Engineer: The target is a DUF1090 domain-containing protein from Alteromonadales: MKVDYKLGLFILVCVSSNAFASASDCRDLKACERKFCEINYQLSIAKSNNNEFKVDGLTKALKYAKENCSIQGLRDDLLDKIDDKMADIEGYRQDLNEAESDNETDKIEKYQRKIKEKEEDISELEIELAELQ

The starting nanobody, numbered sequentially along its chain, is: EVQLVESGGGLVQPGGSLRLSCAASGFLLRIAYNSWVRQAPGKGLEWIGVISMDGSTDYNPSLKSLVTISRDNSKNTLYLQMNSLRAEDTATYYCARNSIAYKPWDVGSITIWGQGTTVTVSS

Computed backbone of the complex, before any changes:
Amino acid sequence: MKVDYKLGLFILVCVSSNAFASASDCRDLKACERKFCEINYQLSIAKSNNNEFKVDGLTKALKYAKENCSIQGLRDDLLDKIDDKMADIEGYRQDLNEAESDNETDKIEKYQRKIKEKEEDISELEIELAELQ
Amino acid sequence: EVQLVESGGGLVQPGGSLRLSCAASGFLLRIAYNSWVRQAPGKGLEWIGVISMDGSTDYNPSLKSLVTISRDNSKNTLYLQMNSLRAEDTATYYCARNSIAYKPWDVGSITIWGQGTTVTVSS
């Protein structure tokens, strides 16, 4: 019932976790477990601040996430984000084609930069998608 | 790790046909622009063609009658079909991923290169 490992760890972790350095190390977890870890981190901050309304909200959010998170759902969310970025790129491609037709060098460089930024965003999402299994 | 790996090269007789494959890992071909490029011994790079995200293709006009690019999204694999091969088609063939911010025939648009596969057309 009174276990030293929980009390000792809780005291030390609370001091460090509130300082910003270690509490976001959910990065080593995957998929749904990472999502739960991130919610639990926010929950620990709300508890240390005695913010009862945030604690209640985050507890409900954690319950909802545990009941509804699935690998397939996370994959679908990533694919939706990729599709949004691809739609942005298609819009910029049309703008780039128009700028090229008009020989508007500043606009050409602008839209090339915007496309490259979206390609980088997609590459990051592709890495996340490959990590889901 | 992002990789493109070509296969299917080798020796073929003039007039023959050959299909090259390019397996992609670390990214999805269906959400990228991909090209085939070749380099004959002692020569510069020559762009062959590109396949776009929607599956449409565009080719170097001088090669258009000899080549076909296709993609199998379920296998994440790109293909180059070559027909009526000639001795001057002897080259190392590369698949590549392109940035769509630039023209696909500009090899400077290529962000990822495959290792290459060698095709020799000889009697």

Analyst: All structures and outcomes here are computed predictions, not experimental measurements.

Engineer: The first round swaps binder Tyr33 to Gln in CDR1 and Ala101 to Trp in CDR3. Tyr33 grazes target Arg93, while Ala101 rests against target Gln112 and Ile115 and makes a backbone hydrogen bond to Gln112. What happens to affinity?

Analyst: Predicted affinity falls sharply, and the variant has no reliable placement on the target. Tryptophan may be too bulky for alanine's place against the helix, but either swap could be responsible.

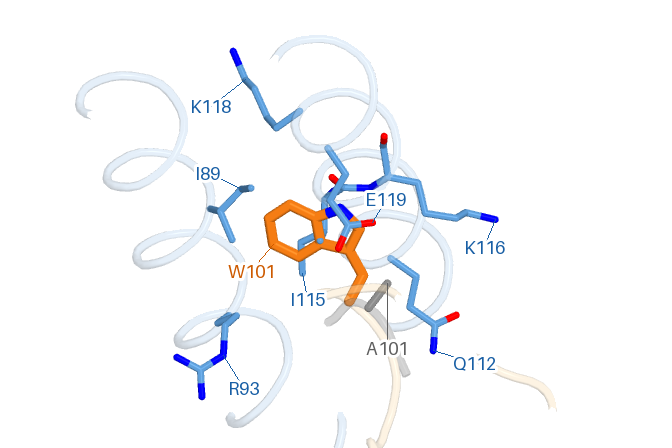
Ala101 to Trp overlaid on the earlier pose, with the old side chain gray, the new one orange, and target residues, including Gln112, Ile115 and Lys116, blue. These views use one predicted model apiece and draw its polar contacts as dashes; some don't hold up in repeat predictions, and the text doesn't count them.

Engineer: From the same starting residues, which way does binding move with Tyr33 to Trp and Ala101 to Leu?

Analyst: Steeply downward in the prediction, again without a trustworthy bound structure. Both rounds enlarge binder position 101, which suggests crowding there, though both also alter position 33.

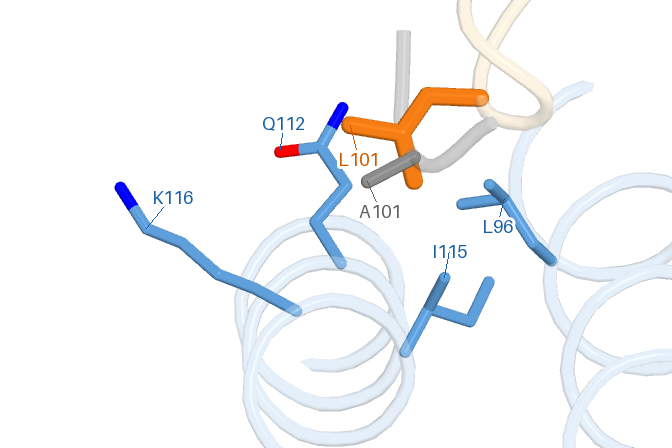
Ala101 to Leu, with target Leu96, Gln112, Ile115 and Lys116.

Engineer: Next come binder Leu28 to Ile and Tyr102 to Gly. In CDR1, Leu28's backbone hydrogen-bonds to target Glu126. In CDR3, Tyr102 lies against target Gln112 and Lys116, hydrogen-bonding to the lysine. How does the favorability of binding change?

Analyst: It is predicted to go down, and the binding geometry is uncertain. Glycine removes the ring and may loosen the loop, while isoleucine branches closer to the backbone. Either could hurt.

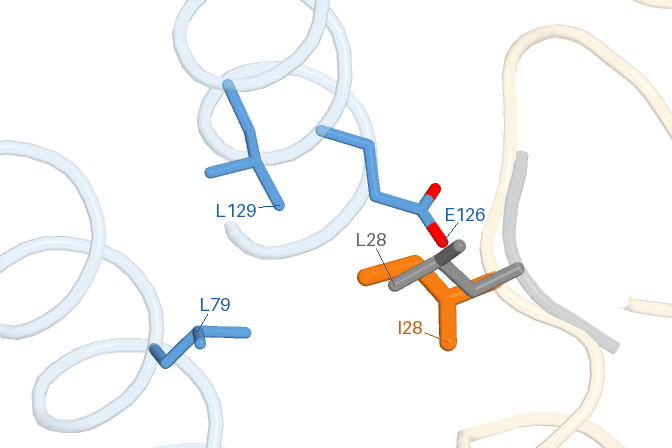
Leu28 to Ile, with target Leu79, Glu126 and Leu129.

Engineer: Binder Ile100 in CDR3 touches target Ile89, Arg93 and Ile115, with a backbone hydrogen bond to Glu119. What is the effect of Ile100 to Met?

Analyst: Positive, as modelled, so this becomes the working design. Met100 contacts target Met86, Ile89 and Glu119, and makes backbone hydrogen bonds with both Arg93 and Glu119. Binder Tyr33 also settles against Arg93. The flexible, unbranched side chain probably lets the loop seat better.

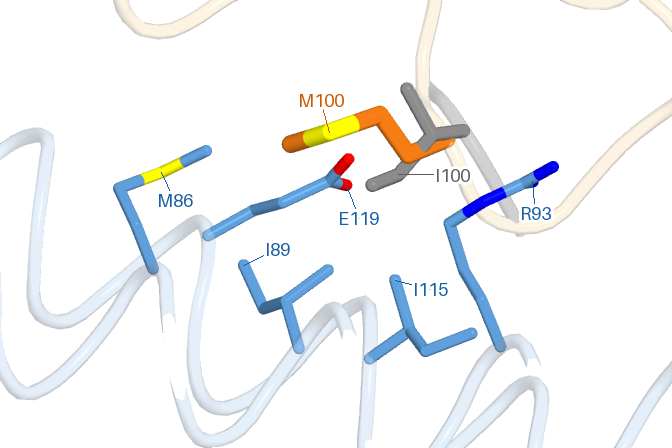
Ile100 to Met, with target Met86, Ile89, Arg93, Ile115 and Glu119.

Engineer: Binder Tyr33 now leans on target Arg93 and hydrogen-bonds to it. Does Tyr33 to Trp alone give a stronger binder, a weaker one or no change?

Analyst: A stronger one by prediction, and the swap is kept. Trp33 stays against Arg93 without the hydrogen bond, and binder Ile31 loses touch with target Met86. The broader ring may better suit arginine's flat, charged group. This points to Leu101 as the problem in round two, although the background differs.

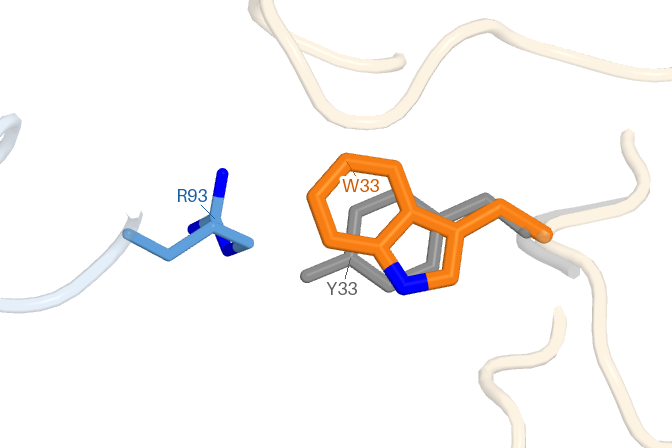
Tyr33 to Trp, with target Arg93.

Engineer: Evaluate binder Ile31 to Ser together with Ser109 to Gly. Ile31 in CDR1 touches target Ile82 and Glu126, while Ser109 in CDR3 has no lasting target contact.

Analyst: Computed affinity increases, and both swaps join the working design. Ser31 hydrogen-bonds to target Glu126 and touches Met86, which binder Met100 releases. Binder Met53 gains target Ile89 and Glu90, and binder Ala101 gains target Lys116. A small hydroxyl side chain plausibly suits the nearby acid. Gly109 still has no steady contact, but it could affect loop shape, so the credit cannot be divided.

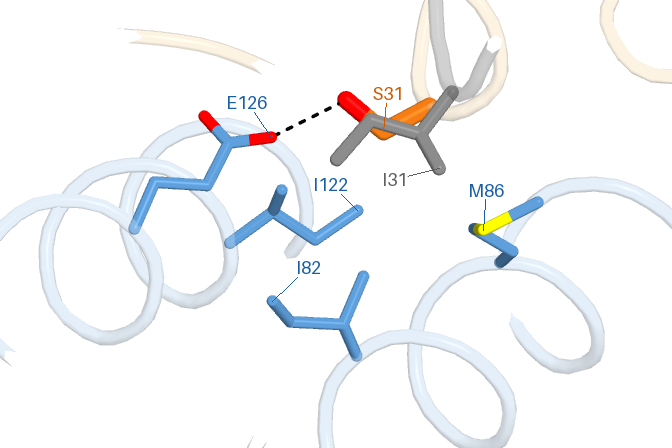
Ile31 to Ser, with target Ile82, Met86, Ile122 and Glu126.

Engineer: Binder Phe27 in CDR1 only brushes target Glu126. Where does binding go with Phe27 to Ile?

Analyst: It stays about flat in the prediction, so Phe27 remains. Ile27 rests against Glu126, binder Arg97 forms a salt bridge with that same acid, and binder Leu28 reaches target Leu129. The added contacts bring no clear benefit.

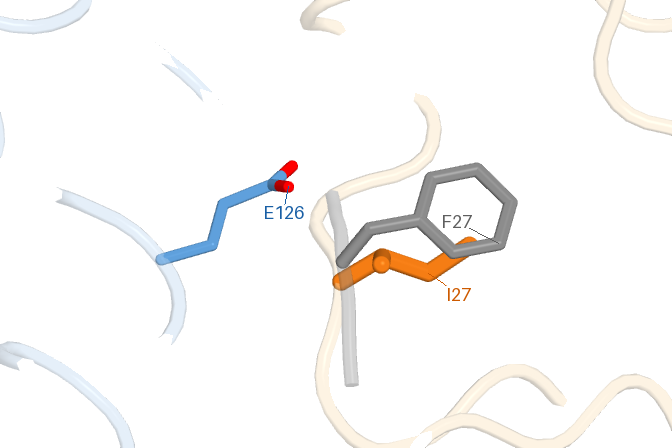
Phe27 to Ile, with target Glu126.

Engineer: Binder Met53 in CDR2 lies across target Met86, Ile89 and Glu90, and binder Tyr102 still holds target Gln112 and Lys116. How favorable is binding after Met53 to Pro and Tyr102 to Gly?

Analyst: Far less favorable, as computed. Pro53 keeps only Met86, and Gly102 trades the tyrosine's contacts for a backbone hydrogen bond to target Arg93. Contacts shift elsewhere too, with binder Ser31 leaving Met86. Shortening both side chains probably sacrifices useful packing, though neither swap is isolated.

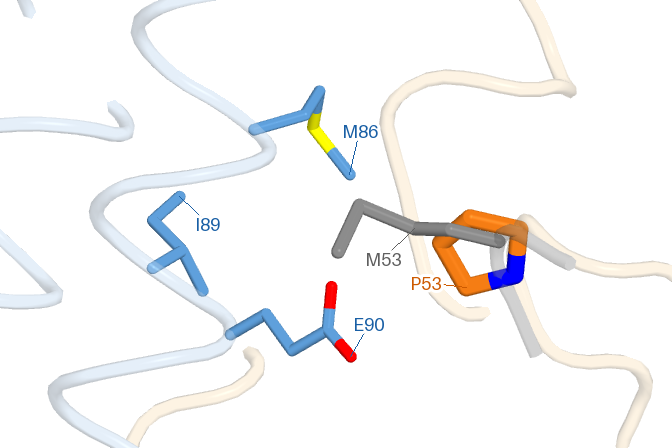
Met53 to Pro, with target Met86, Ile89 and Glu90.

Engineer: In the working design, Arg97 of CDR3 just skims target Ser123. What is the verdict on Arg97 to Glu?

Analyst: Negative, and strongly so in the prediction, with no dependable pose. Arg97 pairs with target Glu126 in several related models, so reversing its charge probably brings two acids together. A residue with little direct contact can still matter electrostatically.

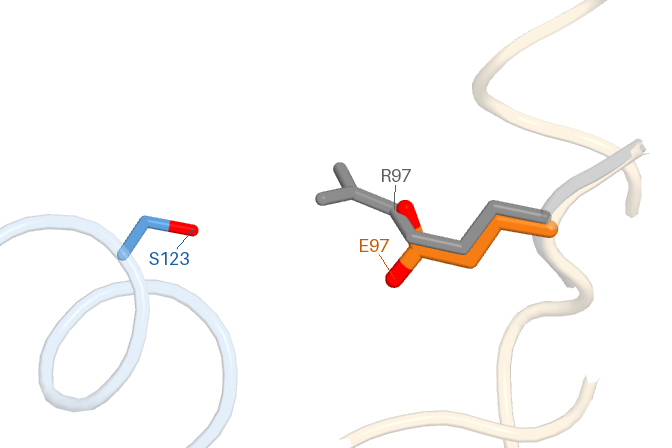
Arg97 to Glu overlaid on the earlier pose, with target Ser123.

Engineer: Back to binder Phe27 and its faint contact with target Glu126. Is Phe27 to Arg stronger, weaker or unchanged?

Analyst: Essentially unchanged in predicted strength, and it is not adopted. Arg27 hydrogen-bonds to target Ser123 and forms a salt bridge with Glu126, as does binder Arg97. Binder Leu28 again meets target Leu129. The cost of taking charged groups out of water may offset these gains.

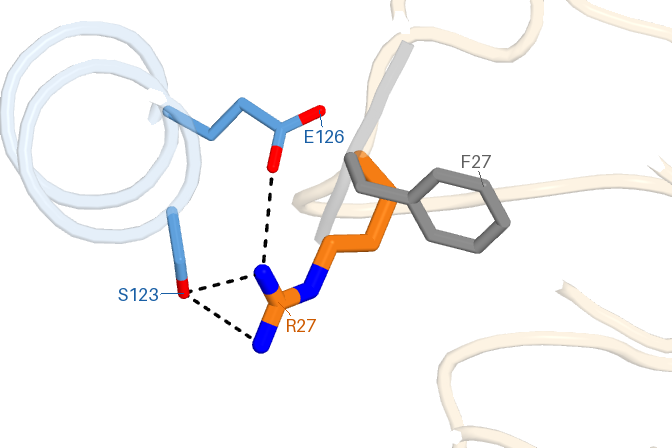
Phe27 to Arg, with target Ser123 and Glu126.

Engineer: Binder Leu28 holds target Glu126 through its backbone. What does Leu28 to Met do to affinity?

Analyst: No discernible effect is predicted, so leucine stays. Met28 preserves the hydrogen bond and adds contact with target Leu79 and Ile82. Both side chains seem to suit this nonpolar patch about equally.

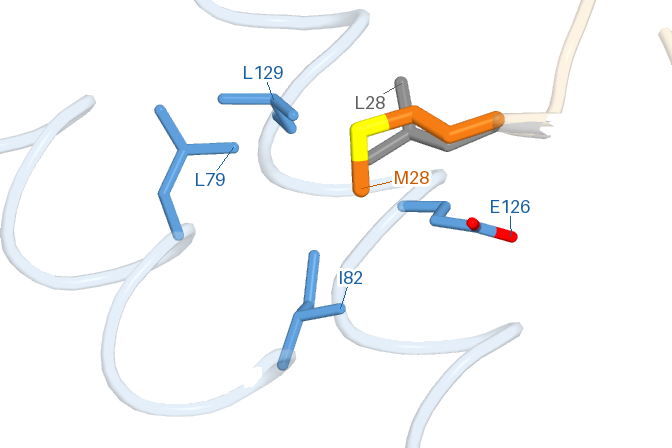
Leu28 to Met, with target Leu79, Ile82, Glu126 and Leu129.

Engineer: Binder Ser99 in CDR3 hydrogen-bonds to target Glu119. Which direction does Ser99 to Ile take binding?

Analyst: Far downward, the prediction says, and the complex cannot be modelled with confidence. Isoleucine has no hydroxyl to offer the acid, and its bulk may disturb the neighboring backbone bond from binder Met100 to the same glutamate.

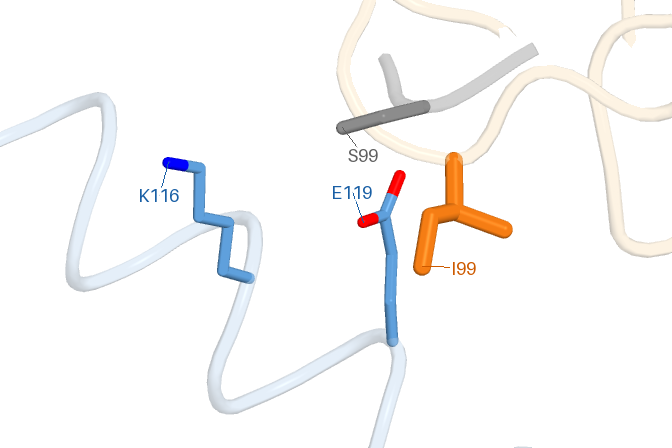
Ser99 to Ile overlaid on the earlier pose, with target Lys116 and Glu119.

Engineer: Now binder Leu28 to Asp, again at the backbone bond to target Glu126. How are the thermodynamics of binding affected?

Analyst: Computed favorability drops greatly, leaving no credible pose. Aspartate would put a negative charge near Glu126 and the target's nonpolar Leu79, Ile82 and Leu129, probably a poor match on both counts.

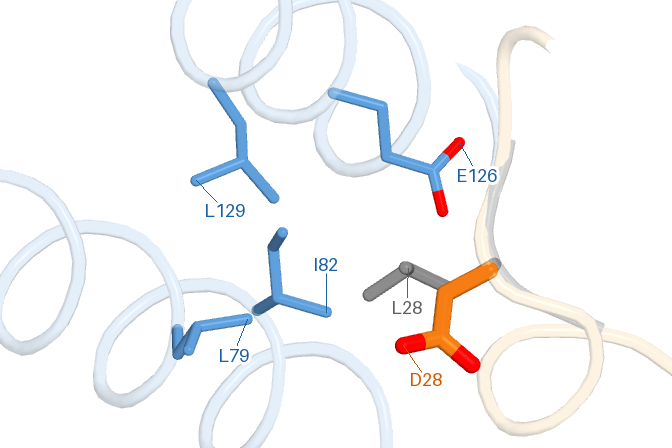
Leu28 to Asp overlaid on the earlier pose, with target Leu79, Ile82, Glu126 and Leu129.

Engineer: Binder Ser31 touches target Met86 and hydrogen-bonds to Glu126. Sum up Ser31 to Arg.

Analyst: Negative, as predicted. Arg31 forms a salt bridge with target Asp83, but binder Arg30 loses its own bridge to that acid. Binder Leu28 loses its bond to target Glu126, and binder Met53 leaves target Ile89. Although binder Arg97 and Met100 gain contacts, the long side chain appears to unsettle CDR1.

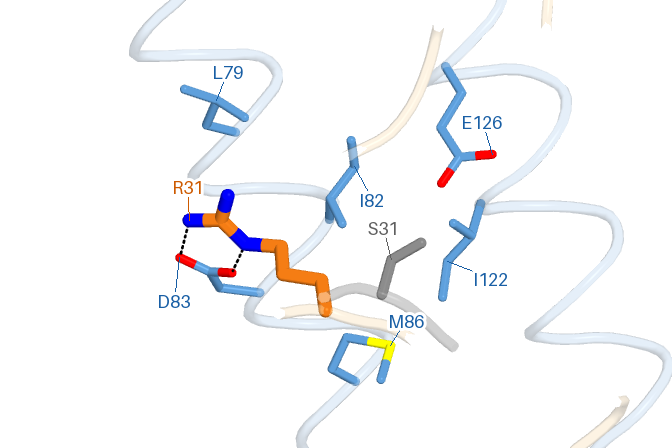
Ser31 to Arg, with target residues including Asp83, Met86 and Glu126.

Engineer: Binder Arg30 pairs with target Asp83, and binder Ser99 bonds to target Glu119. Would you class Arg30 to Trp plus Ser99 to Arg as stronger, weaker or the same?

Analyst: Much weaker by prediction, with the docking unresolved. Tryptophan cannot keep the salt bridge, and arginine may be too large for position 99 despite its complementary charge. Their separate effects are unknown.

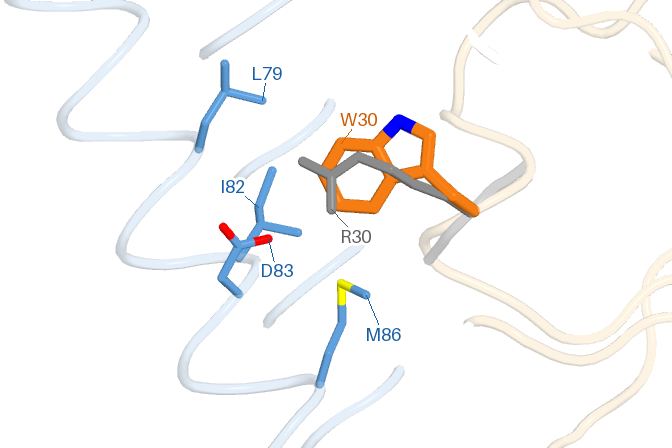
Arg30 to Trp overlaid on the earlier pose, with target Leu79, Ile82, Asp83 and Met86.

Engineer: Assess binder Met53 to Asp, where methionine spans target Met86, Ile89 and Glu90.

Analyst: Expected affinity decreases heavily, and no convincing complex emerges. Aspartate likely gives up the nonpolar packing and repels Glu90.

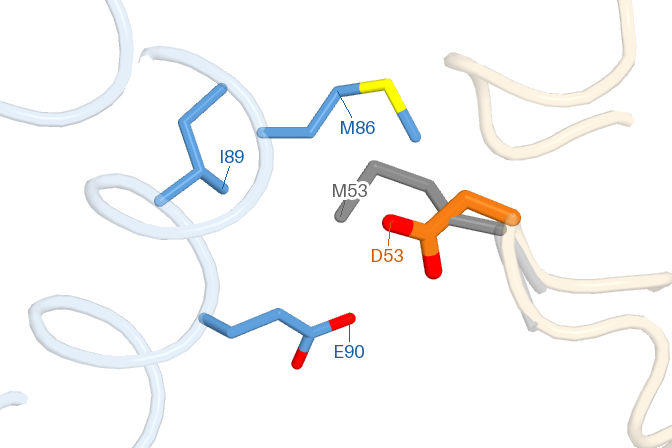
Met53 to Asp overlaid on the earlier pose, with target Met86, Ile89 and Glu90.

Engineer: How does binding move with binder Leu28 to Val, at the residue whose backbone holds target Glu126?

Analyst: Downward, as modelled. The backbone bond survives and binder Arg97 gains a salt bridge to Glu126, so the contacts do not explain the decline. Valine may be too short, or branch too near the backbone.

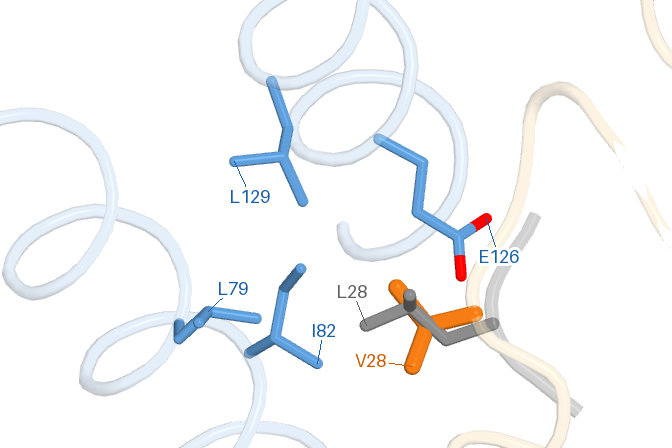
Leu28 to Val, with target Leu79, Ile82, Glu126 and Leu129.

Engineer: Which design ranks highest overall?

Analyst: The working design, carrying Ile31 to Ser, Tyr33 to Trp, Ile100 to Met and Ser109 to Gly. It is predicted to bind far better than the start, with a confidently modelled interface: EVQLVESGGGLVQPGGSLRLSCAASGFLLRSAWNSWVRQAPGKGLEWIGVISMDGSTDYNPSLKSLVTISRDNSKNTLYLQMNSLRAEDTATYYCARNSMAYKPWDVGGITIWGQGTTVTVSS

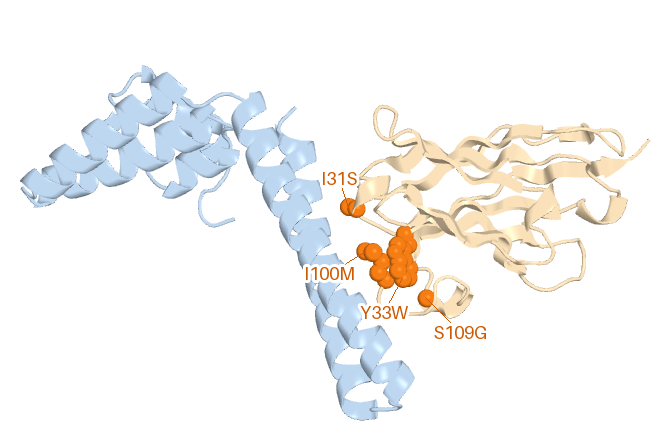
The final complex, with the target pale blue, the binder pale orange and side chains that differ from the start as orange spheres.

Engineer: What does this target want from a binder?

Analyst: The predictions favor flexible nonpolar side chains against its helices and polar partners for its acids. That means methionine at binder positions 53 and 100, around target Ile89, and aromatic rings at binder 33 and 102, against target Arg93 and Lys116. Binder Ser31 and Ser99 offer small hydrogen-bonding groups to target Glu126 and Glu119, while binder Arg30 and Lys103 pair with target Asp83 and Glu100. Binder position 28 does best with leucine or methionine, position 101 probably needs to stay small, and position 27 is tolerant. Support for positions 30, 101 and 102 comes from contacts and paired swaps, and for 103 from contacts alone.

The predictions disfavor acids at binder positions 28, 53 and 97, and bulky side chains at 31 and 99. Extra contacts alone are no reason to keep a swap.